# Substitutions at the interface of a minibinder and a peptidoglycan-binding protein

The target was a peptidoglycan-binding protein from Cytophagales. Its site combined a helix face, strands with accessible backbone groups, and loops bearing charged side chains. The binder was a 69-residue minibinder that met this surface with two helices. All structures and outcomes described here were computed, and none was measured in an assay.

Target sequence: MDLESKYKPVLDLARDHVQDLKVEEERDVLKITGKATEENKQRLWDEYKKIDPNMRDGDIIINIESSNYDEVYEVQPGDSLSKIGEKYGVSWKTIYELNKETIDNPDVIFPGQKIQIPKKD

Starting binder sequence: SEEKKELERQIEKIEDRIKALQLQLMAAQERGDKARVKEVMEELIKANHELRAVEEKLKAAEAEEAAQQ

Modelled complex:
């Protein structure tokens, strides 16, 4: 069984929850890098331990940095930061502050734009 | 055989080191120690290569014993 099949549950979680995900296989070691919340980082480690409970197989490296956001949301037609904030239970101001590098005007967002959603208060 | 037993001992020591390195990787990530994370990742790669090399030697020793029986 190849490494991607062996670690499919870990990779599935990573694709759903890890921002800037990079998956590489180098010399029989699967490397997973990116950013996630502490909660999702722990979920990845927990899934890994279900597959290799003694942590001795040596064929995976999980290198996930902590982030201050839970997920990335893709803007849909008709969205506003206010509506997105209501959906996730967070203030639109908090969303804007987290995304200031990519959002110039909080009143102007576009469908297809990816917005980082902060942790729920 | 003595060779097979020594190879099995080497494998166990490397596997113990891998477990320790995985735990150290978790801890370094939890505290945000990026330099330590890089060091541990490099050590894990080395340990994996060492493990595979010894496993190949053990497999060859097992095949040789089977052929002589």
């Amino acid at each position: 069984m190849d490494l991607e099949s062996k670690y499919k549950p870990v990779l599935d979680l990573a694709r759903d929850h890890v921002q800037d995900l990079k998956v590489e296989e180098e010399r029989d070691v699967l490397k997973i890098t990116g950013k996630a919340t502490e909660e999702n980082k722990q979920r990845l480690w927990d899934e890994y331990k279900k597959i290799d409970p003694n942590m001795r197989d040596g064929d995976i490296i999980i290198n996930i940095e902590s982030s201050n956001y839970d997920e990335v949301y893709e803007v849909q037609p008709g969205d506003s930061l206010s509506k997105i904030g209501e959906k996730y239970g967070v203030s639109w101001k908090t969303i804007y502050e987290l995304n200031k590098e990519t959002i110039d005007n909080p009143d102007v967002i576009f469908p297809g734009q990816k917005i980082q959603i902060p942790k729920k208060d | 055989s003595e060779e097979k037993k020594e190879l099995e001992r080497q494998i166990e020591k490397i596997e113990d080191r891998i477990k320790a390195l995985q735990l150290q990787l978790m801890a370094a990530q939890e505290r945000g120690d990026k330099a330590r994370v890089k060091e541990v990742m490099e050590e894990l790669i080395k340990a994996n290569h060492e493990l595979r090399a010894v496993e190949e030697k053990l497999k060859a020793a097992e095949a040789e014993e089977a052929a002589q029986q």

Each mutant was made from the current lead, initially the starting design, and compared with it. All substitutions were in the binder.

## Contacts along the target strand

The first mutant changed Ile18 to Val, Val37 to Ala and Ile45 to Thr. Owing to these substitutions, the complex was predicted to weaken greatly. Ile18, on the first helix, had rested against target Arg56 and Gly58. On the second helix, Val37 had grazed target Asn63 and Ile45 had covered target Ile61. No reliable pose emerged, although a smaller, polar threonine would plausibly shield Ile61 less well.

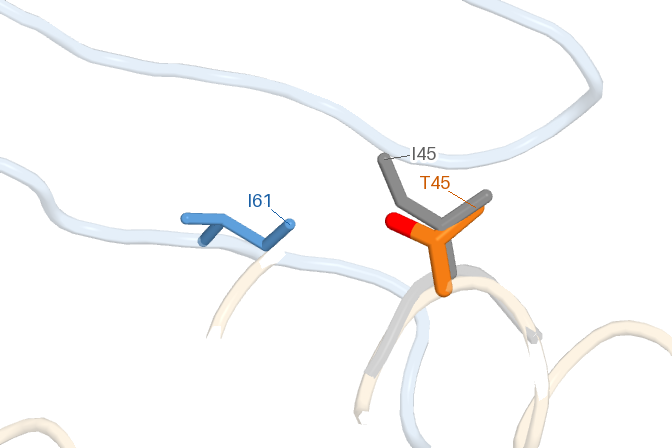
Ile45 to Thr beside target Ile61, overlaid on the earlier pose, with the old side chain gray, the new one orange and the target blue. Here and below, any dashes link polar atoms that lie close in one sampled model; a bond that most other predictions lack is treated as absent in the text.

When Glu15 to Trp and Gln22 to Ile were applied, predicted binding fell sharply. Glu15 had formed a salt bridge with target Arg56, while Gln22 had lain against target Tyr48 and Met55 and hydrogen-bonded to the Ile60 backbone. Neither replacement could reproduce those polar interactions. The binder adopted another pose, with Trp15 against target Glu26 and Arg27, and Ile22 against target Val29, Gly58 and Ile61.

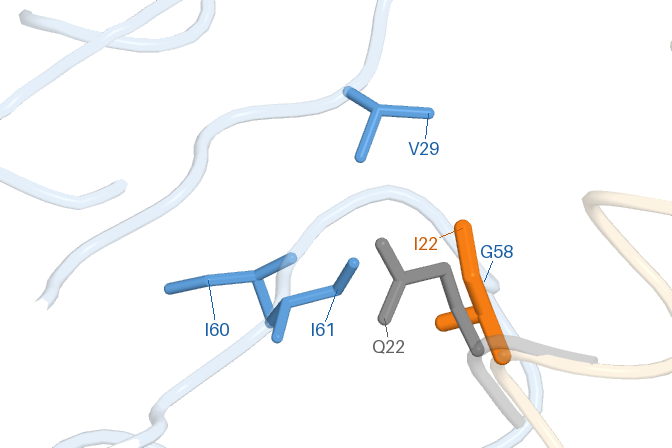
Gln22 to Ile near target Val29, Gly58, Ile60 and Ile61, with the old binder overlaid on the new pose.

In the mutant carrying Gln29 to His and Glu30 to Gln, the modelled interaction was strongly disfavoured. Gln29 had hydrogen-bonded to target Trp45 and the Ile62 backbone, whereas Glu30 had only brushed target Lys41 and Gln42. A rigid histidine ring may have lacked the reach of glutamine, but the binder could not be placed with confidence.

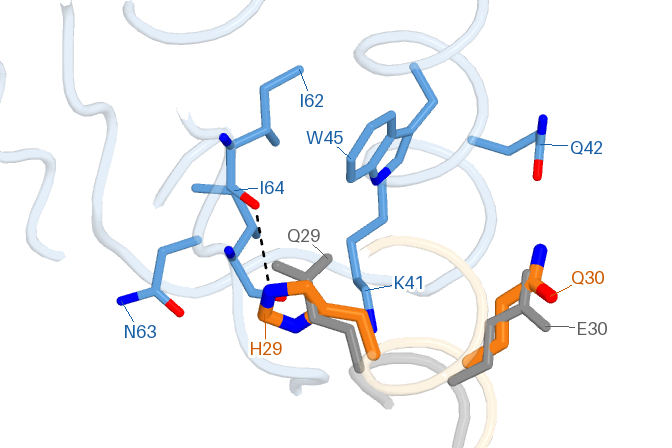
Gln29 to His and Glu30 to Gln near target Lys41, Gln42, Trp45 and Ile62.

Owing to Gln22 to Lys and Gln29 to Gly, the complex was expected to be far weaker. Both amides that had bonded to the target backbone, at Ile60 and Ile62, were removed, and glycine may also have loosened the helix. No dependable structure was available to test either explanation.

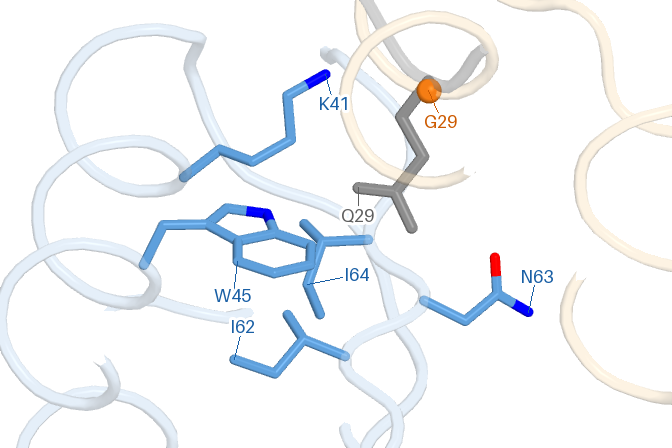
Gln29 to Gly near target Trp45, Ile62 and Asn63, overlaid on the earlier pose.

## The target's Arg27 loop and the interface centre

When Ala20 to Ser and Lys46 to Glu were applied, predicted binding strengthened. Position 20 made no lasting target contact with either side chain. Lys46 had made none either, but Glu46 formed a salt bridge with target Arg27. Binder Ile45 also gained packing against target Glu26, while binder Asn48 lost its hydrogen bond to the target Gly58 backbone. Placing a negative charge near the arginine was the likelier source of the gain, although it was not tested alone. This mutant became the current lead.

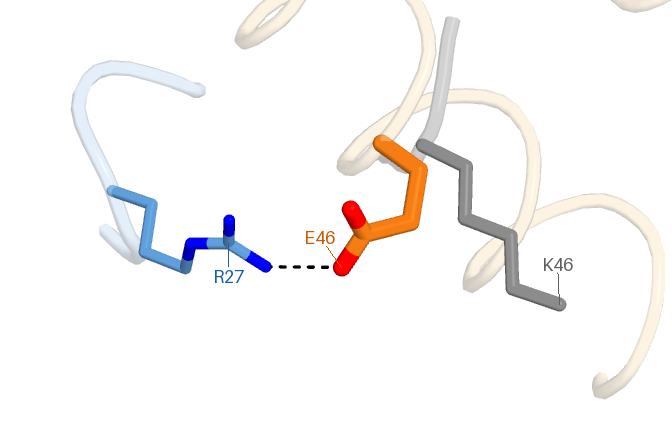
Lys46 to Glu beside target Arg27.

With Gln22 to Leu and Leu44 to Ile, the computed interaction was heavily disfavoured. Leu22 still touched target Met55 and Ile44 still touched target Ile61, but leucine could not keep the hydrogen bond to the Ile60 backbone. Elsewhere, binder Gln29 gained a hydrogen bond to target Asn63, and binder Glu42 paired with target Arg27 while approaching the like-charged Glu26. Hydrophobic contact at position 22 may have been insufficient, though the altered branching at position 44 could also have contributed.

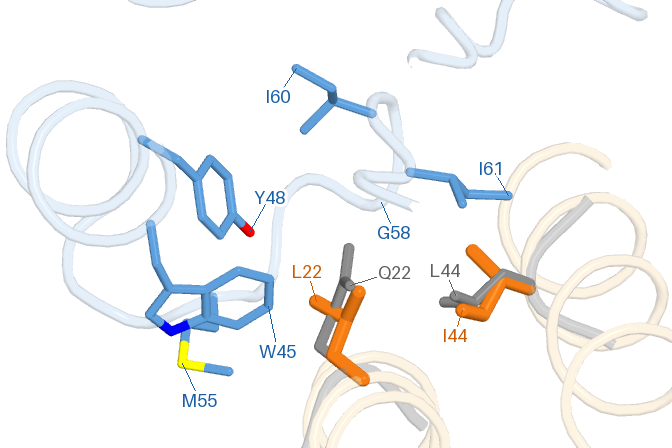
Gln22 to Leu and Leu44 to Ile near target Met55, Ile60 and Ile61.

Owing to Gln22 to Lys, Gln29 to Gly and His49 to Lys, the modelled complex weakened severely, and its pose was uncertain. The glutamines that bonded to the target backbone were again removed, and a positive charge replaced the histidine that had leaned on target Arg27. The first two substitutions had already fared badly together, so repulsion from Arg27 was not needed to explain the result.

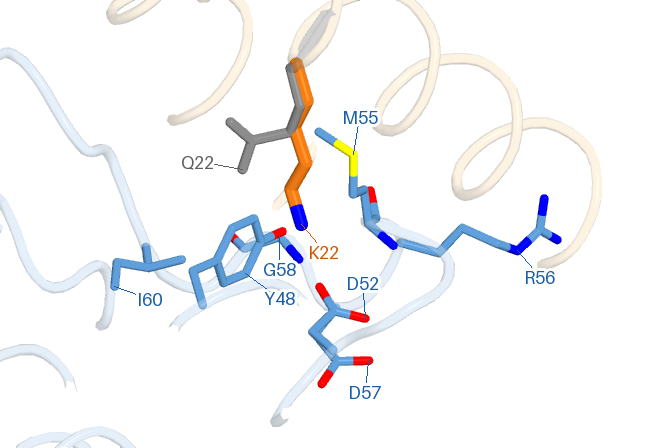
Gln22 to Lys near target Tyr48, Met55 and Ile60, overlaid on the earlier pose.

## The first helix, from target Arg56 to Asn63

When Glu15 to Gln, Ile18 to Val and Gln29 to Ile were applied, binding was predicted to strengthen. Gln15 stayed against target Arg56, exchanging the salt bridge for a hydrogen bond, and Val18 preserved the packing on Arg56 and Gly58. Ile29 gave up the bond to the target Ile62 backbone and lay against Asn63 instead. Binder His49 lost its packing on target Arg27. Less polar side chains may have cost less to withdraw from water at the interface. All three substitutions were carried forward in the current lead.

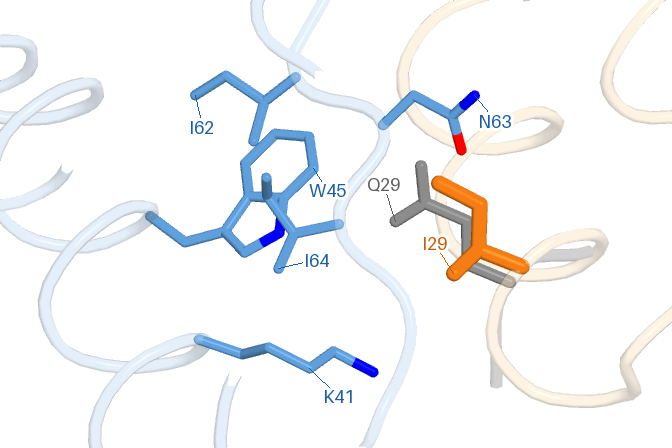
Gln29 to Ile near target Trp45, Ile62 and Asn63.

In the mutant combining Val18 to Ile, Glu39 to Ala and Ala61 to Val, the predicted interaction was essentially unaffected. Isoleucine met target Arg56 and Gly58 as valine had, and positions 39 and 61 had no persistent target contact before or after. Position 18 thus appeared to accept either branched side chain. The current lead was retained.

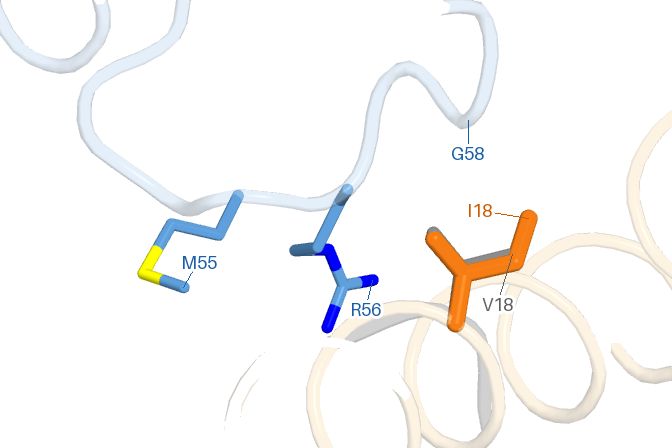
Val18 to Ile beside target Met55, Arg56 and Gly58.

Owing to Val18 to Ile and His49 to Glu, the complex was computed to be much weaker. Ile18 now lay against target Gly78, outside the site, and binder Lys19 lost its backbone hydrogen bond with target Met55. His49 had only skimmed target Arg27, and Glu49 found no steady partner. Since Ile18 had just been tolerated, Glu49 was the more likely cause, although its contacts did not reveal why.

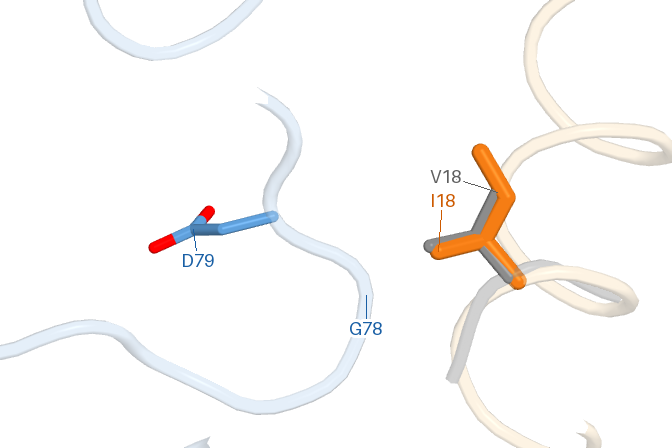
Val18 to Ile near target Gly78 and Asp79, with the old binder overlaid on the new pose.

When Gln15 to Tyr, Gln22 to Phe and Glu46 to Val were applied, expected binding dropped steeply, and no credible pose remained. The original residues had made polar contacts with target Arg56, the Ile60 backbone and Arg27, respectively. Phenylalanine could not supply the hydrogen bond, nor valine the salt bridge, but their effects could not be separated.

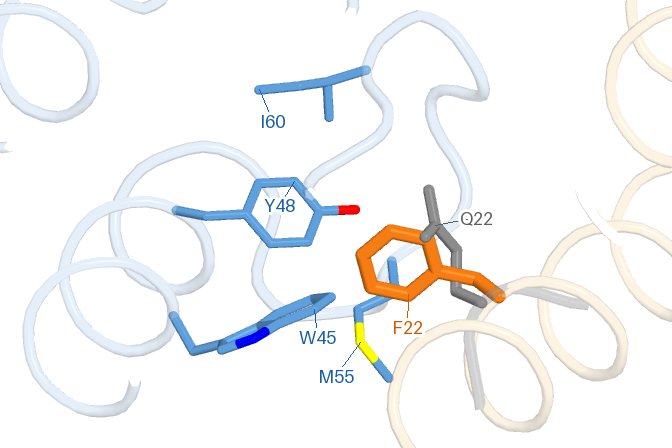
Gln22 to Phe near target Trp45, Tyr48, Met55 and Ile60, overlaid on the earlier pose.

## Both helices along target Gly58 to Asn63

With Leu44 to Tyr and Asn48 to Glu, the modelled interaction was strongly disfavoured. Leu44 had sat on target Ile61, and Asn48 against target Val29 and Gly58. The pose was unresolved, but tyrosine may have crowded the strand, and glutamate would have brought negative charge near target Asp28, Asp57 and Asp59.

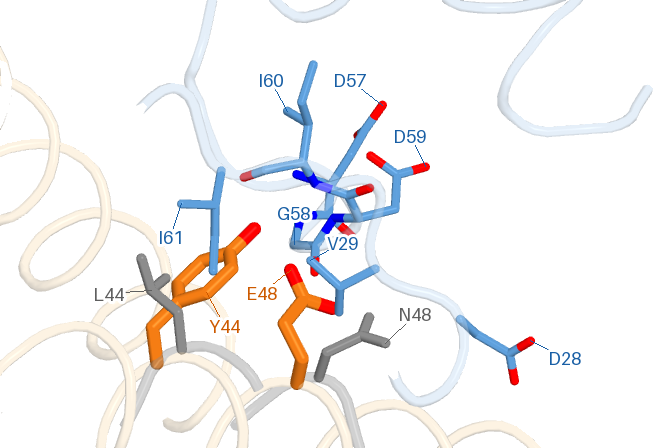
Leu44 to Tyr and Asn48 to Glu near target Val29, Gly58, Asp59 and Ile61, overlaid on the earlier pose.

Owing to Leu25 to Tyr and Asn48 to Arg, the complex was predicted to weaken greatly, with no trustworthy placement of the binder. Leu25 had made only marginal contact with target Ile61 and Ile62. Longer side chains of either charge at position 48 had now accompanied large losses, suggesting limited room against target Val29 and Gly58, though each came with a new tyrosine elsewhere.

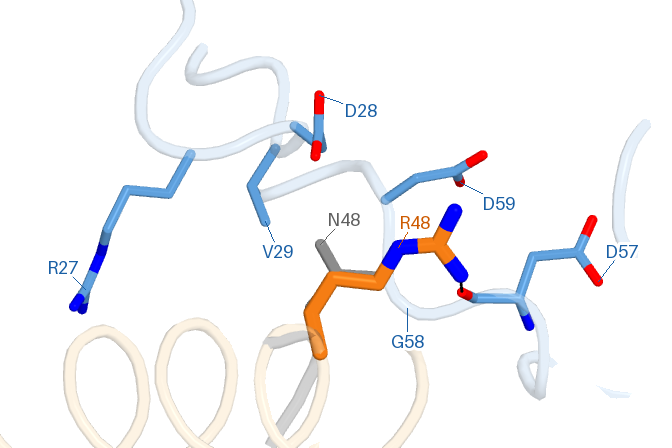
Asn48 to Arg near target Arg27, Val29, Gly58 and Asp59.

When Gln15 to Glu and Ile29 to Gln were applied, predicted binding weakened. These reversions restored the salt bridge with target Arg56 and the hydrogen bond to the Ile62 backbone. Binder Leu25 and Met26 gained packing on target Trp45 and Lys49, respectively, while binder Ile45 lost contact with target Val29. Because Val18 remained, the comparison supported Gln15 and Ile29 as a pair, and showed that recovering polar bonds need not improve a design.

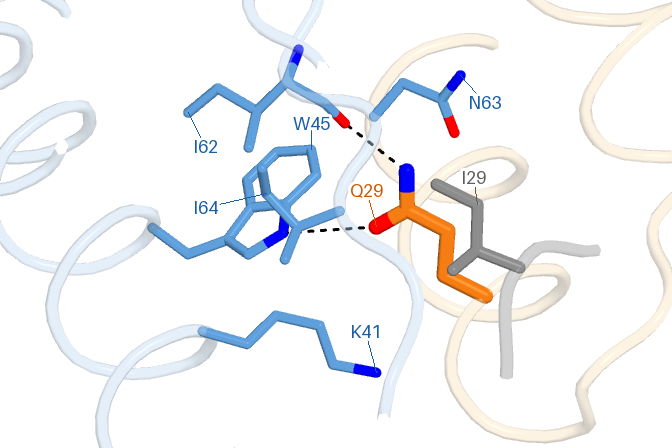
Ile29 to Gln near target Trp45, Ile62 and Asn63.

In the mutant carrying Gln22 to Phe, Leu44 to Ile and His49 to Tyr, the computed interaction was far less favourable. Phe22 lay against target Tyr48 and Met55 but offered no bond to the Ile60 backbone. Ile44 stayed on target Ile61, and Tyr49 made no sustained contact. Binder Lys19 also lost its backbone bond with target Met55, possibly because the ring at position 22 displaced the helix.

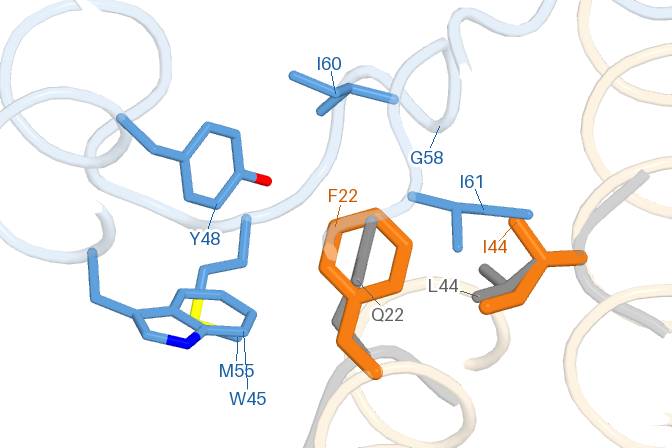
Gln22 to Phe and Leu44 to Ile near target Tyr48, Met55, Ile60 and Ile61.

Owing to Leu44 to Ile and Arg52 to Glu, the modelled complex weakened severely and had no well-defined pose. Leu44 had covered target Ile61, and Arg52 had lightly touched target Asp59. Glutamate may have been repelled by that acidic loop. However, every mutant containing Ile44 fared badly, so its different shape and lower helix propensity remained an alternative explanation.

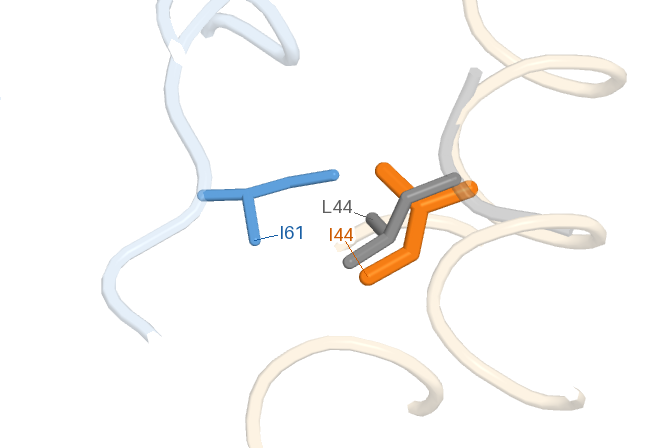
Leu44 to Ile beside target Ile61, overlaid on the earlier pose.

## The whole interface

The best design combined Glu15 to Gln, Ile18 to Val, Ala20 to Ser, Gln29 to Ile and Lys46 to Glu. It was predicted to bind far better than the starting design, and its interface was modelled with confidence.

Final binder sequence: SEEKKELERQIEKIQDRVKSLQLQLMAAIERGDKARVKEVMEELIEANHELRAVEEKLKAAEAEEAAQQ

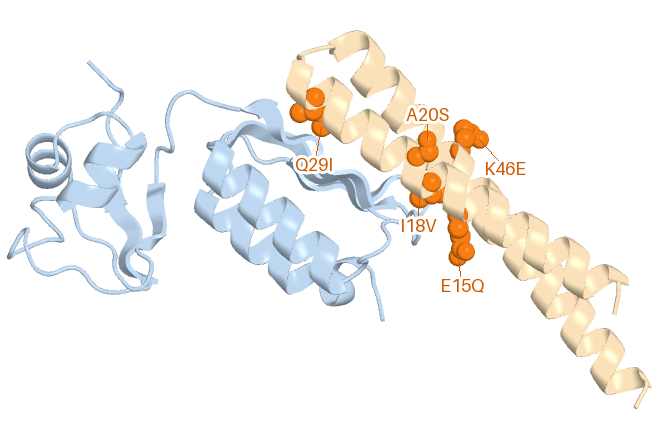
The final complex, with the target pale blue, the binder pale orange and side chains that differ from the start as orange spheres.

On the binder's first helix, the predictions favoured Gln22, whose amide reached the target Ile60 backbone. Every mutant replacing it fared far worse, although none changed it alone. Binder Lys19 and Leu23 held target Met55, and binder Met26 covered target Trp45. Target Arg56 was served by acidic Asp16, neutral Gln15 and a branched hydrophobic residue at position 18. Ile29, against target Asn63, was preferred in combination with Gln15.

On the second helix, the predictions favoured hydrophobic Met41, Leu44 and Ile45 around target Ile61, and compact Asn48 against target Val29 and Gly58. Complementary charges flanked this patch, with binder Glu46 meeting target Arg27 and binder Lys34 meeting target Glu65. On the evidence of combined substitutions, the changes to avoid were hydrophobic residues or lysine at position 22, glycine or histidine at 29, isoleucine or tyrosine at 44, threonine at 45, long charged side chains at 48, and glutamate at 49 or 52.